# Minibinder variants against orotate phosphoribosyltransferase

The target is orotate phosphoribosyltransferase from Actinomycetes.

Target sequence: MSEPAPPSGVVRHGHFRYESGHHGDVWLELDLLASYPERLGAAARELARRLADQEADLVCGPLEGGAFVAQWVAAELGLRFGYTRRGAGGRYAAPDSPDLRGMRAIVVDDAVNAGAAVIATARELERRGCTVAALGAVMAGSHSGTRVGARLGVPYVYLHEIAGTLWEPAVCPLCARGVPAEG

Starting binder sequence: MLLFVVKKFTLKGEELATQHFLFDQKDPEWEAELQKVADRFGLDIPSKTSGTVITKKYRFDWEINPNYKPPN

Structure prediction before any mutation:
Amino acid sequence: MSEPAPPSGVVRHGHFRYESGHHGDVWLELDLLASYPERLGAAARELARRLADQEADLVCGPLEGGAFVAQWVAAELGLRFGYTRRGAGGRYAAPDSPDLRGMRAIVVDDAVNAGAAVIATARELERRGCTVAALGAVMAGSHSGTRVGARLGVPYVYLHEIAGTLWEPAVCPLCARGVPAEG
Amino acid sequence: MLLFVVKKFTLKGEELATQHFLFDQKDPEWEAELQKVADRFGLDIPSKTSGTVITKKYRFDWEINPNYKPPN
């Protein structure tokens, strides 16, 4: 409760289709949050404080918002910064340079809900010979601990848990009520 | 499924991190795998479903839900 509140409109309630194929009732407008550098920076510094006891060489996040958070966190911890870029088939790729072999990485994102981007980022880092040591998020969907944290098998640090539910379309109660979906 | 959650705090009570572990109780090795994971935190998990362990640097609060139903 001591963290700065996000600006109005960052957390939207409704009926949404996500890239994962799920339906949900919350949308996070993280580009709006990122437009306030003092707010995003303050959140990232608190995230960094909670991550400071992890043994790491690198903070890495998927472009775009994850990379913005990762840059702040890396700077605060005195660590190197990395990013991944979405490519074909939902895969994420790190730049060919630098050499990541043998490094330990913290993976961060501005929001983790279904977590496809951070999972793909973690897999790319592992492919490059890097070990993923922890996961961080400014905002976390209420099931991301088991969907993502358990899957990666690492400590998971998040500042705010955002209430919300993911449904398969066939069992979505908002569909059953006839609420038009966005997305 | 059995959900095992470990929360890490500073000794002053500031939350630092959470780890989530899922175990399939139909797997005959599930109990040994749970104990192997618990050993990483210095936990002995007998009949309790929650507890607290305090080390020199950290407090760990842990909880087991043996009836966890993953979301669809």

All structures and binding outcomes here are computed predictions, not measurements.

## E15Q/Y58R

E15Q/Y58R is predicted to bind more tightly than the start and becomes the running best. In a binder loop, Tyr58 hydrogen bonds to target Asp53, whereas Arg58 forms a salt bridge with it. Binder loop residue 15 stays peripheral, grazing target Arg50 and now also Tyr158. The new charge pair is the likelier cause, though neither mutation is tested alone.

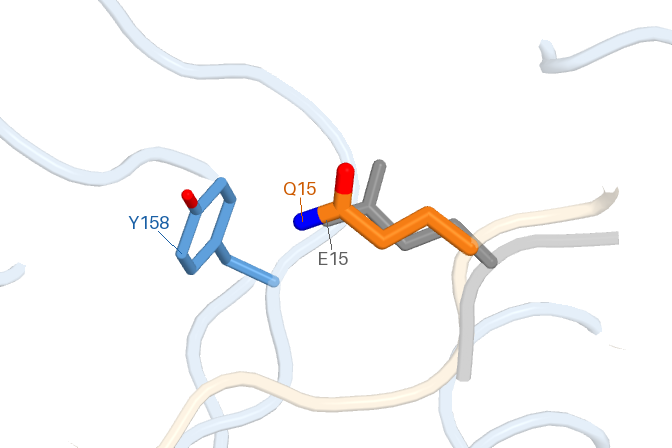
E15Q beside target Tyr158, with the old side chain gray, the new one orange and the target blue. Only one of the repeated predictions is pictured each time, with dashes for its possible hydrogen bonds; only those that persist from model to model count as bonds in the text.

## E14D/Q15Y

Predicted binding is far weaker with E14D/Q15Y, and the variant is set aside. In the running best, binder Glu14 rests against target Met1 and Gln15 makes only glancing contact. Aspartate shortens one loop side chain and tyrosine enlarges the next, but without a reliable bound structure the cause is unclear.

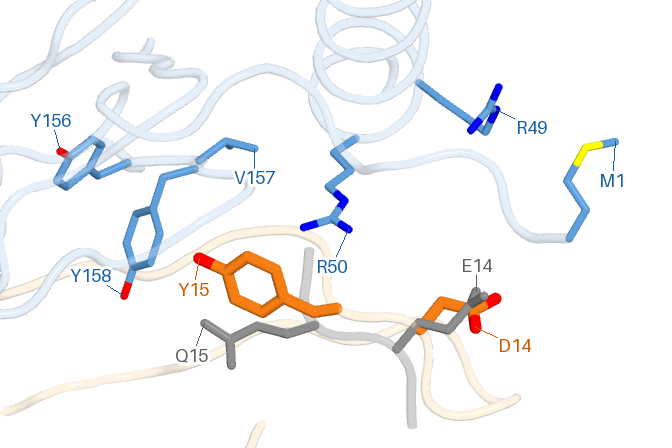
E14D/Q15Y with target Met1, Arg49, Arg50 and Tyr156 to Tyr158.

## A17T/Y68S

A17T/Y68S is predicted to bind far more weakly than the running best and cannot be placed with confidence. Ala17, on the binder's second strand, skims target Pro155 to Val157, while binder loop residue Tyr68 both lies against and hydrogen bonds to target Thr146. Serine may be too short to replace that ring, or threonine may crowd the strand.

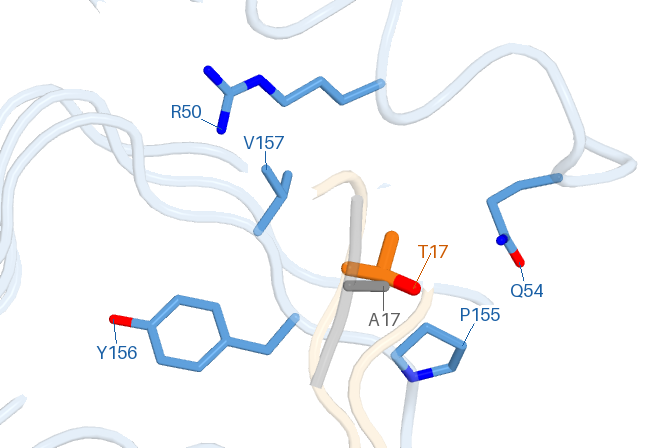
A17T with target Arg50, Gln54 and Pro155 to Val157.

## Q19W

Q19W tightens predicted binding and is carried forward. On the binder's second strand, Gln19 hydrogen bonds to the backbone of target Gly153 and touches Val154 and Pro155. Trp19 keeps only the Pro155 contact. Aromatic faces sit well against proline rings, which may more than repay the lost hydrogen bond.

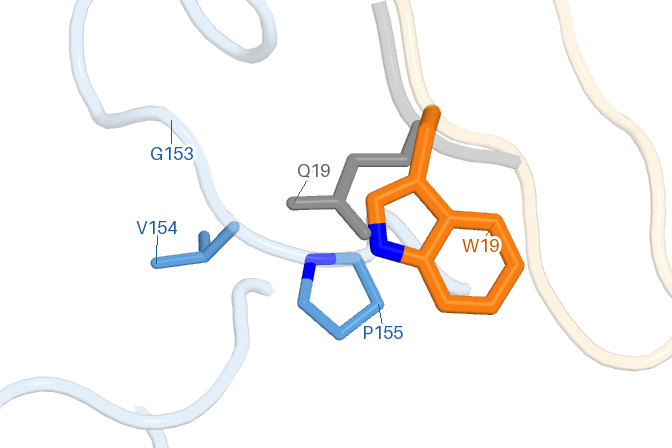
Q19W beside target Gly153, Val154 and Pro155.

## H20F

With H20F the binder is predicted to bind more tightly, giving a new running best. Its second-strand His20 lies against Gly145, Thr146 and Ala150 of a target helix. Phe20 keeps Gly145 and Ala150 and trades Thr146 for Tyr156. A nonpolar ring probably suits this patch of small residues better than imidazole does. The gain comes despite the loss of a hydrogen bond between binder Gln15 and target Tyr158.

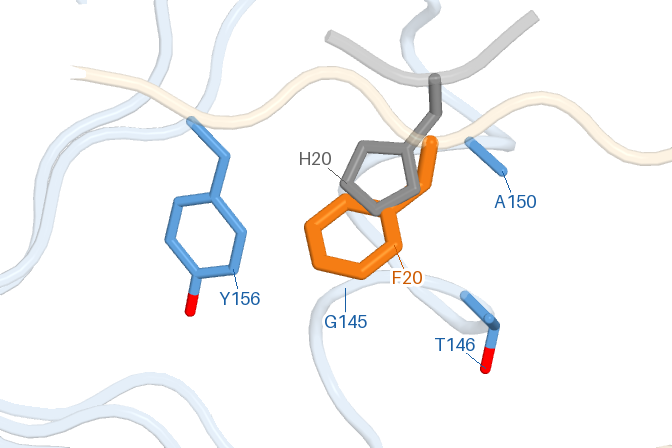
H20F among target Gly145, Thr146, Ala150 and Tyr156.

## G13K/W19Y

G13K/W19Y is expected to bind much more weakly, so the running best stands. Binder Gly13 brushes target Met1 and Trp19 covers target Pro155; the variant has no dependable structure to compare. Lysine may strain a loop shape that glycine allows, or tyrosine's smaller ring may cover the proline less well.

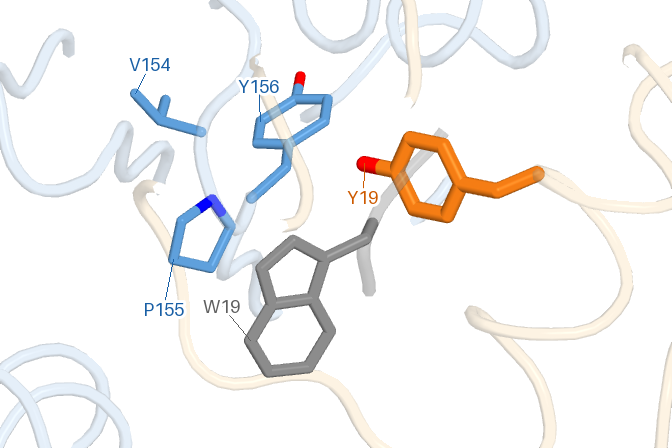
W19Y laid onto the earlier design's pose, with target Val154, Pro155 and Tyr156.

## W19V/F20M

Predicted binding falls steeply with W19V/F20M, and the binder's placement becomes uncertain. The variant removes both the ring on target Pro155 and the ring on target Gly145, Ala150 and Tyr156. Both replacements are hydrophobic, which suggests that size or shape matters at one or both positions.

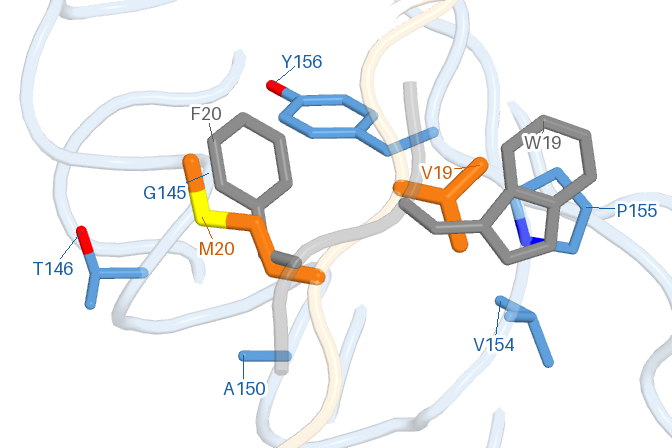
W19V/F20M with target Gly145, Thr146, Ala150 and Val154 to Tyr156.

## T18V/V37A

T18V/V37A is predicted to bind more tightly, and both mutations are kept. Like Thr18, binder Val18 makes a backbone hydrogen bond from the second strand to target Tyr156. With a methyl replacing the hydroxyl, it also meets target Tyr158, and binder Gln15 regains its hydrogen bond to that tyrosine. Binder Asn72 loses its contacts with target Arg147 and Val171. Residue 37, in the binder's helix, has no lasting target contact in either form, so Val18 is the more plausible contributor, though it is not isolated.

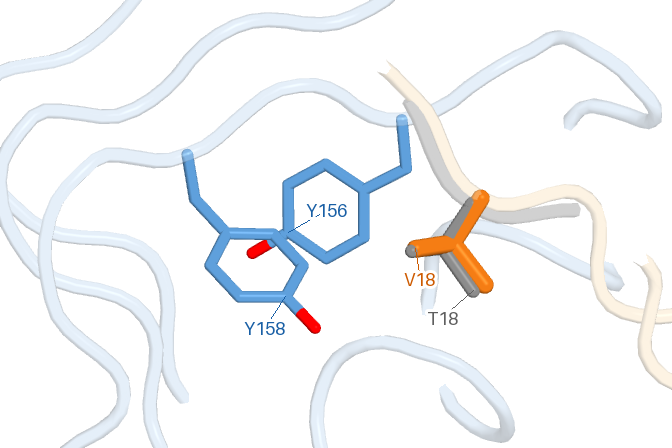
T18V beside target Tyr156 and Tyr158.

## E14N/P71K

Against the new running best, E14N/P71K is predicted to bind far more weakly and yields no trustworthy complex. Binder Glu14 by now forms salt bridges with target Arg49 and Arg50, despite the nearby Glu46, and binder loop residue Pro71 leans on target His143. Asparagine gives up the charge, while lysine replaces a rigid ring with a flexible cation. Either could be responsible.

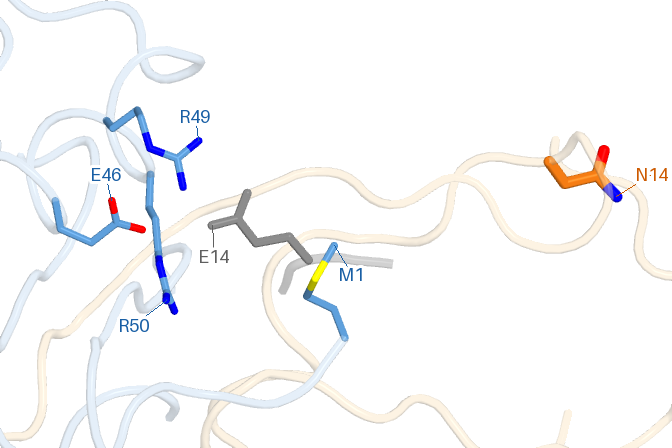
E14N laid onto the earlier design's pose, with target Met1, Glu46, Arg49 and Arg50.

## V18W

V18W greatly weakens predicted binding and is dropped. Binder Val18 fits against target Tyr158 while its backbone pairs with Tyr156. Tryptophan is probably too bulky for strands held this close, although the variant's own contacts cannot be assigned.

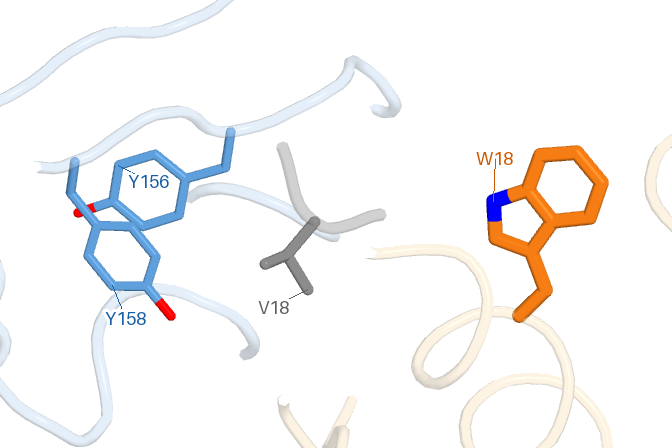
V18W overlaid on the earlier design's pose, beside target Tyr156 and Tyr158.

## V18L/P71S

Much weaker binding is predicted for V18L/P71S, which finds no convincing position on the target. Leucine is longer than binder Val18 and lacks its strand-favoring beta branch, so it may fit poorly beside target Tyr158. Serine also removes the binder proline that meets target His143, so the loss cannot be pinned on leucine.

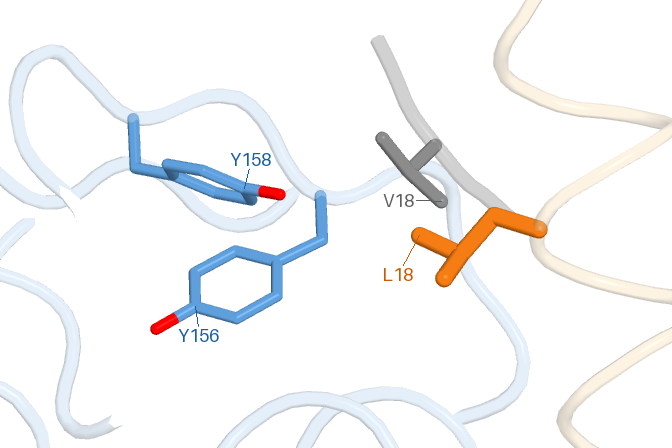
V18L laid onto the earlier design's pose, with target Tyr156 and Tyr158.

## V18P

V18P is predicted to bind more weakly, and valine stays. Binder Pro18 retains a backbone hydrogen bond with target Tyr156, presumably through its carbonyl, but its ring meets Tyr156 and Val157 instead of Tyr158. Binder Gln15 switches its hydrogen bond from target Tyr158 to Arg50, and binder Ala17 gains a backbone bond to that arginine. Target Asp53 gains contact with binder Leu16 but loses its packing with Lys8 and its salt bridge with Arg58. This rearrangement apparently costs more than it returns.

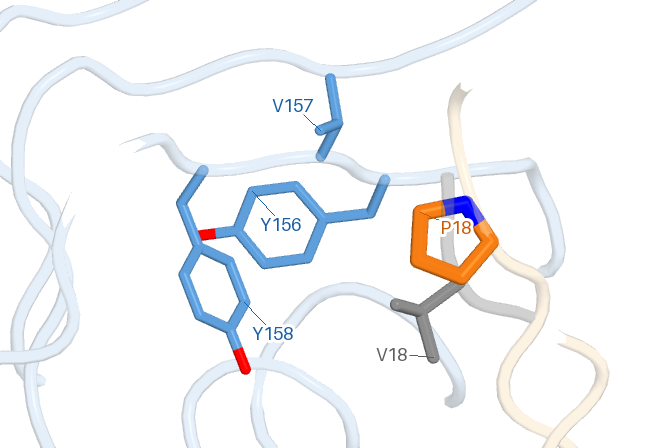
V18P with target Tyr156, Val157 and Tyr158.

## L22I

L22I leaves predicted binding about the same, and the running best keeps leucine. On the binder's second strand, Leu22 touches target Ala150, while Ile22 reaches Thr146 as well. This part of the target helix seems to accept either aliphatic shape.

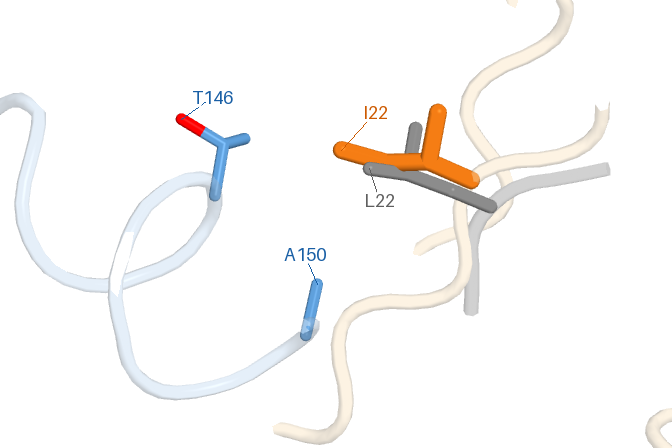
L22I beside target Thr146 and Ala150.

## F20S/L22E

F20S/L22E is predicted to bind far more weakly than the running best, with no well-defined complex. Binder Phe20 and Leu22 together cover target Gly145 and Ala150. Serine would leave much of that nonpolar patch bare, and glutamate would bring a charge that is costly to bury. Their separate effects are unknown.

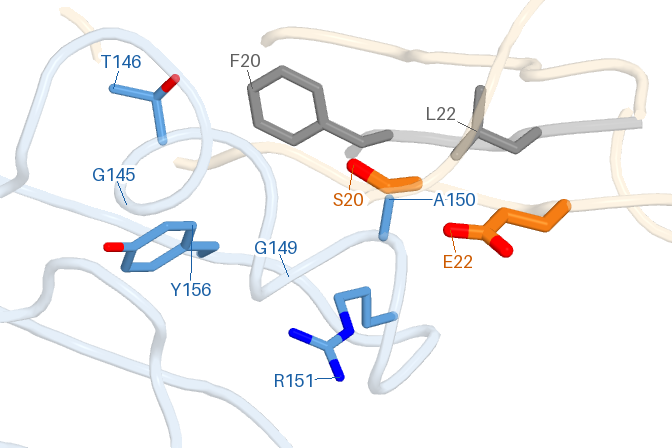
F20S/L22E with target Gly145, Thr146, Gly149, Ala150, Arg151 and Tyr156.

## L3Q/K12L

L3Q/K12L sharply weakens predicted binding and leaves the bound arrangement unresolved. Leu3, on the binder's first strand, sits against target Thr146, whereas binder loop residue Lys12 makes no consistent contact. A polar amide at position 3 is the more direct explanation, though an effect of Leu12 on the loop is possible.

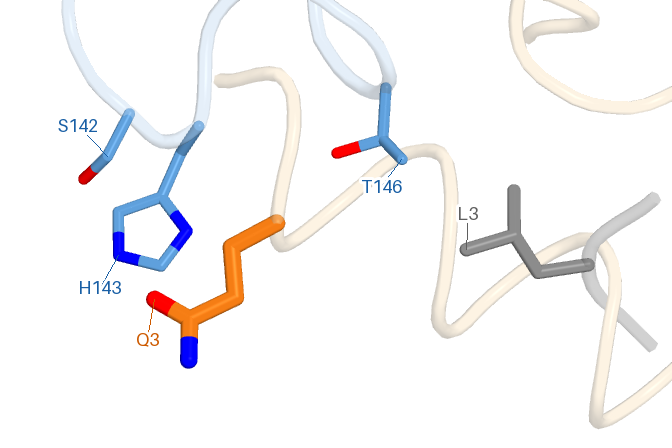
L3Q laid onto the earlier design's pose, with target Ser142, His143 and Thr146.

## L3S

L3S alone is predicted to bind far more weakly than the running best. The variant cannot be reliably positioned, but serine is probably too small and polar to replace binder Leu3 against target Thr146. Leucine may also support the binder's own fold.

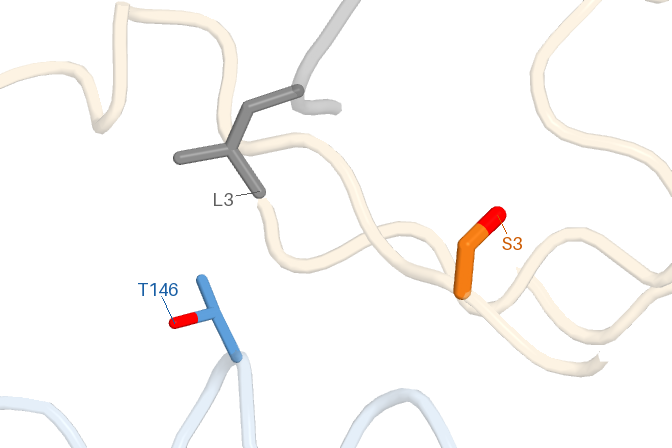
L3S overlaid on the earlier design's pose, beside target Thr146.

## K12I/E14R

For K12I/E14R, predicted binding is much weaker, and the running best is unchanged. Arginine would put a positive charge where binder Glu14 pairs with target Arg49 and Arg50. Repulsion is a reasonable inference, since binder Lys12 has no stable target partner, but no credible complex emerges and the mutations are not separated.

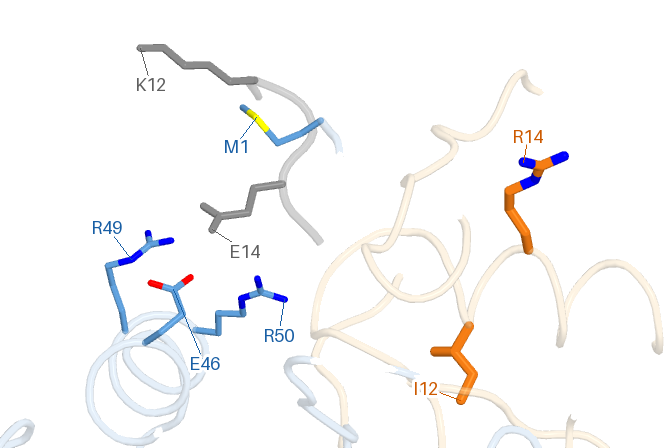
K12I/E14R laid onto the earlier design's pose, with target Met1, Glu46, Arg49 and Arg50.

## E15Q/T18V/Q19W/H20F/V37A/Y58R

The best design overall carries E15Q/T18V/Q19W/H20F/V37A/Y58R. It is predicted to bind far more tightly than the start, with a confidently modelled interface.

Final binder sequence: MLLFVVKKFTLKGEQLAVWFFLFDQKDPEWEAELQKAADRFGLDIPSKTSGTVITKKRRFDWEINPNYKPPN

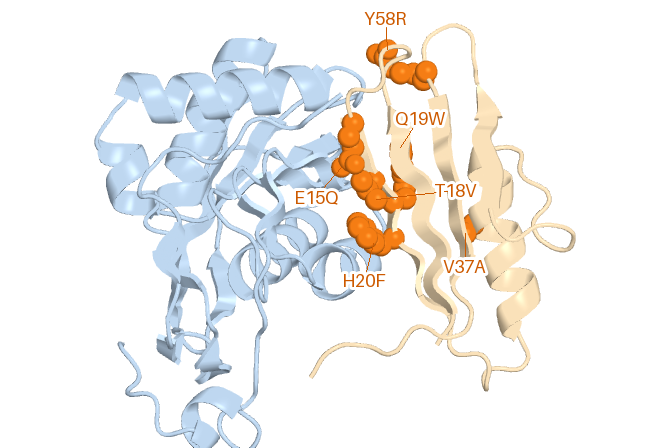
The final complex, with the target pale blue, the binder pale orange and side chains that differ from the start as orange spheres.

The predictions favor a binder strand that pairs with the backbone of target Tyr156 and presents fitted nonpolar side chains. Binder position 18 does best with a compact valine against target Tyr158, position 19 with tryptophan on Pro155, and position 20 with phenylalanine over Gly145 and Ala150. Position 22 accepts leucine or isoleucine.

Around that strand, they favor complementary charges: binder Lys8 and Arg58 for target Asp53, and binder Glu14 for target Arg49 and Arg50. Binder Gln15 hydrogen bonds to target Tyr158, binder Leu3 and Tyr68 cover target Thr146, and binder Pro71 meets target His143. Support for Glu14, Gln15, Arg58, Tyr68 and Pro71 comes only from contacts and paired mutations, and Lys8 is never varied.

The clearest things to avoid are tryptophan or proline at binder position 18 and serine at position 3. Paired mutations also argue against shrinking the rings at 19 and 20, putting polar or charged groups at 20 and 22, and removing or reversing the negative charge at 14.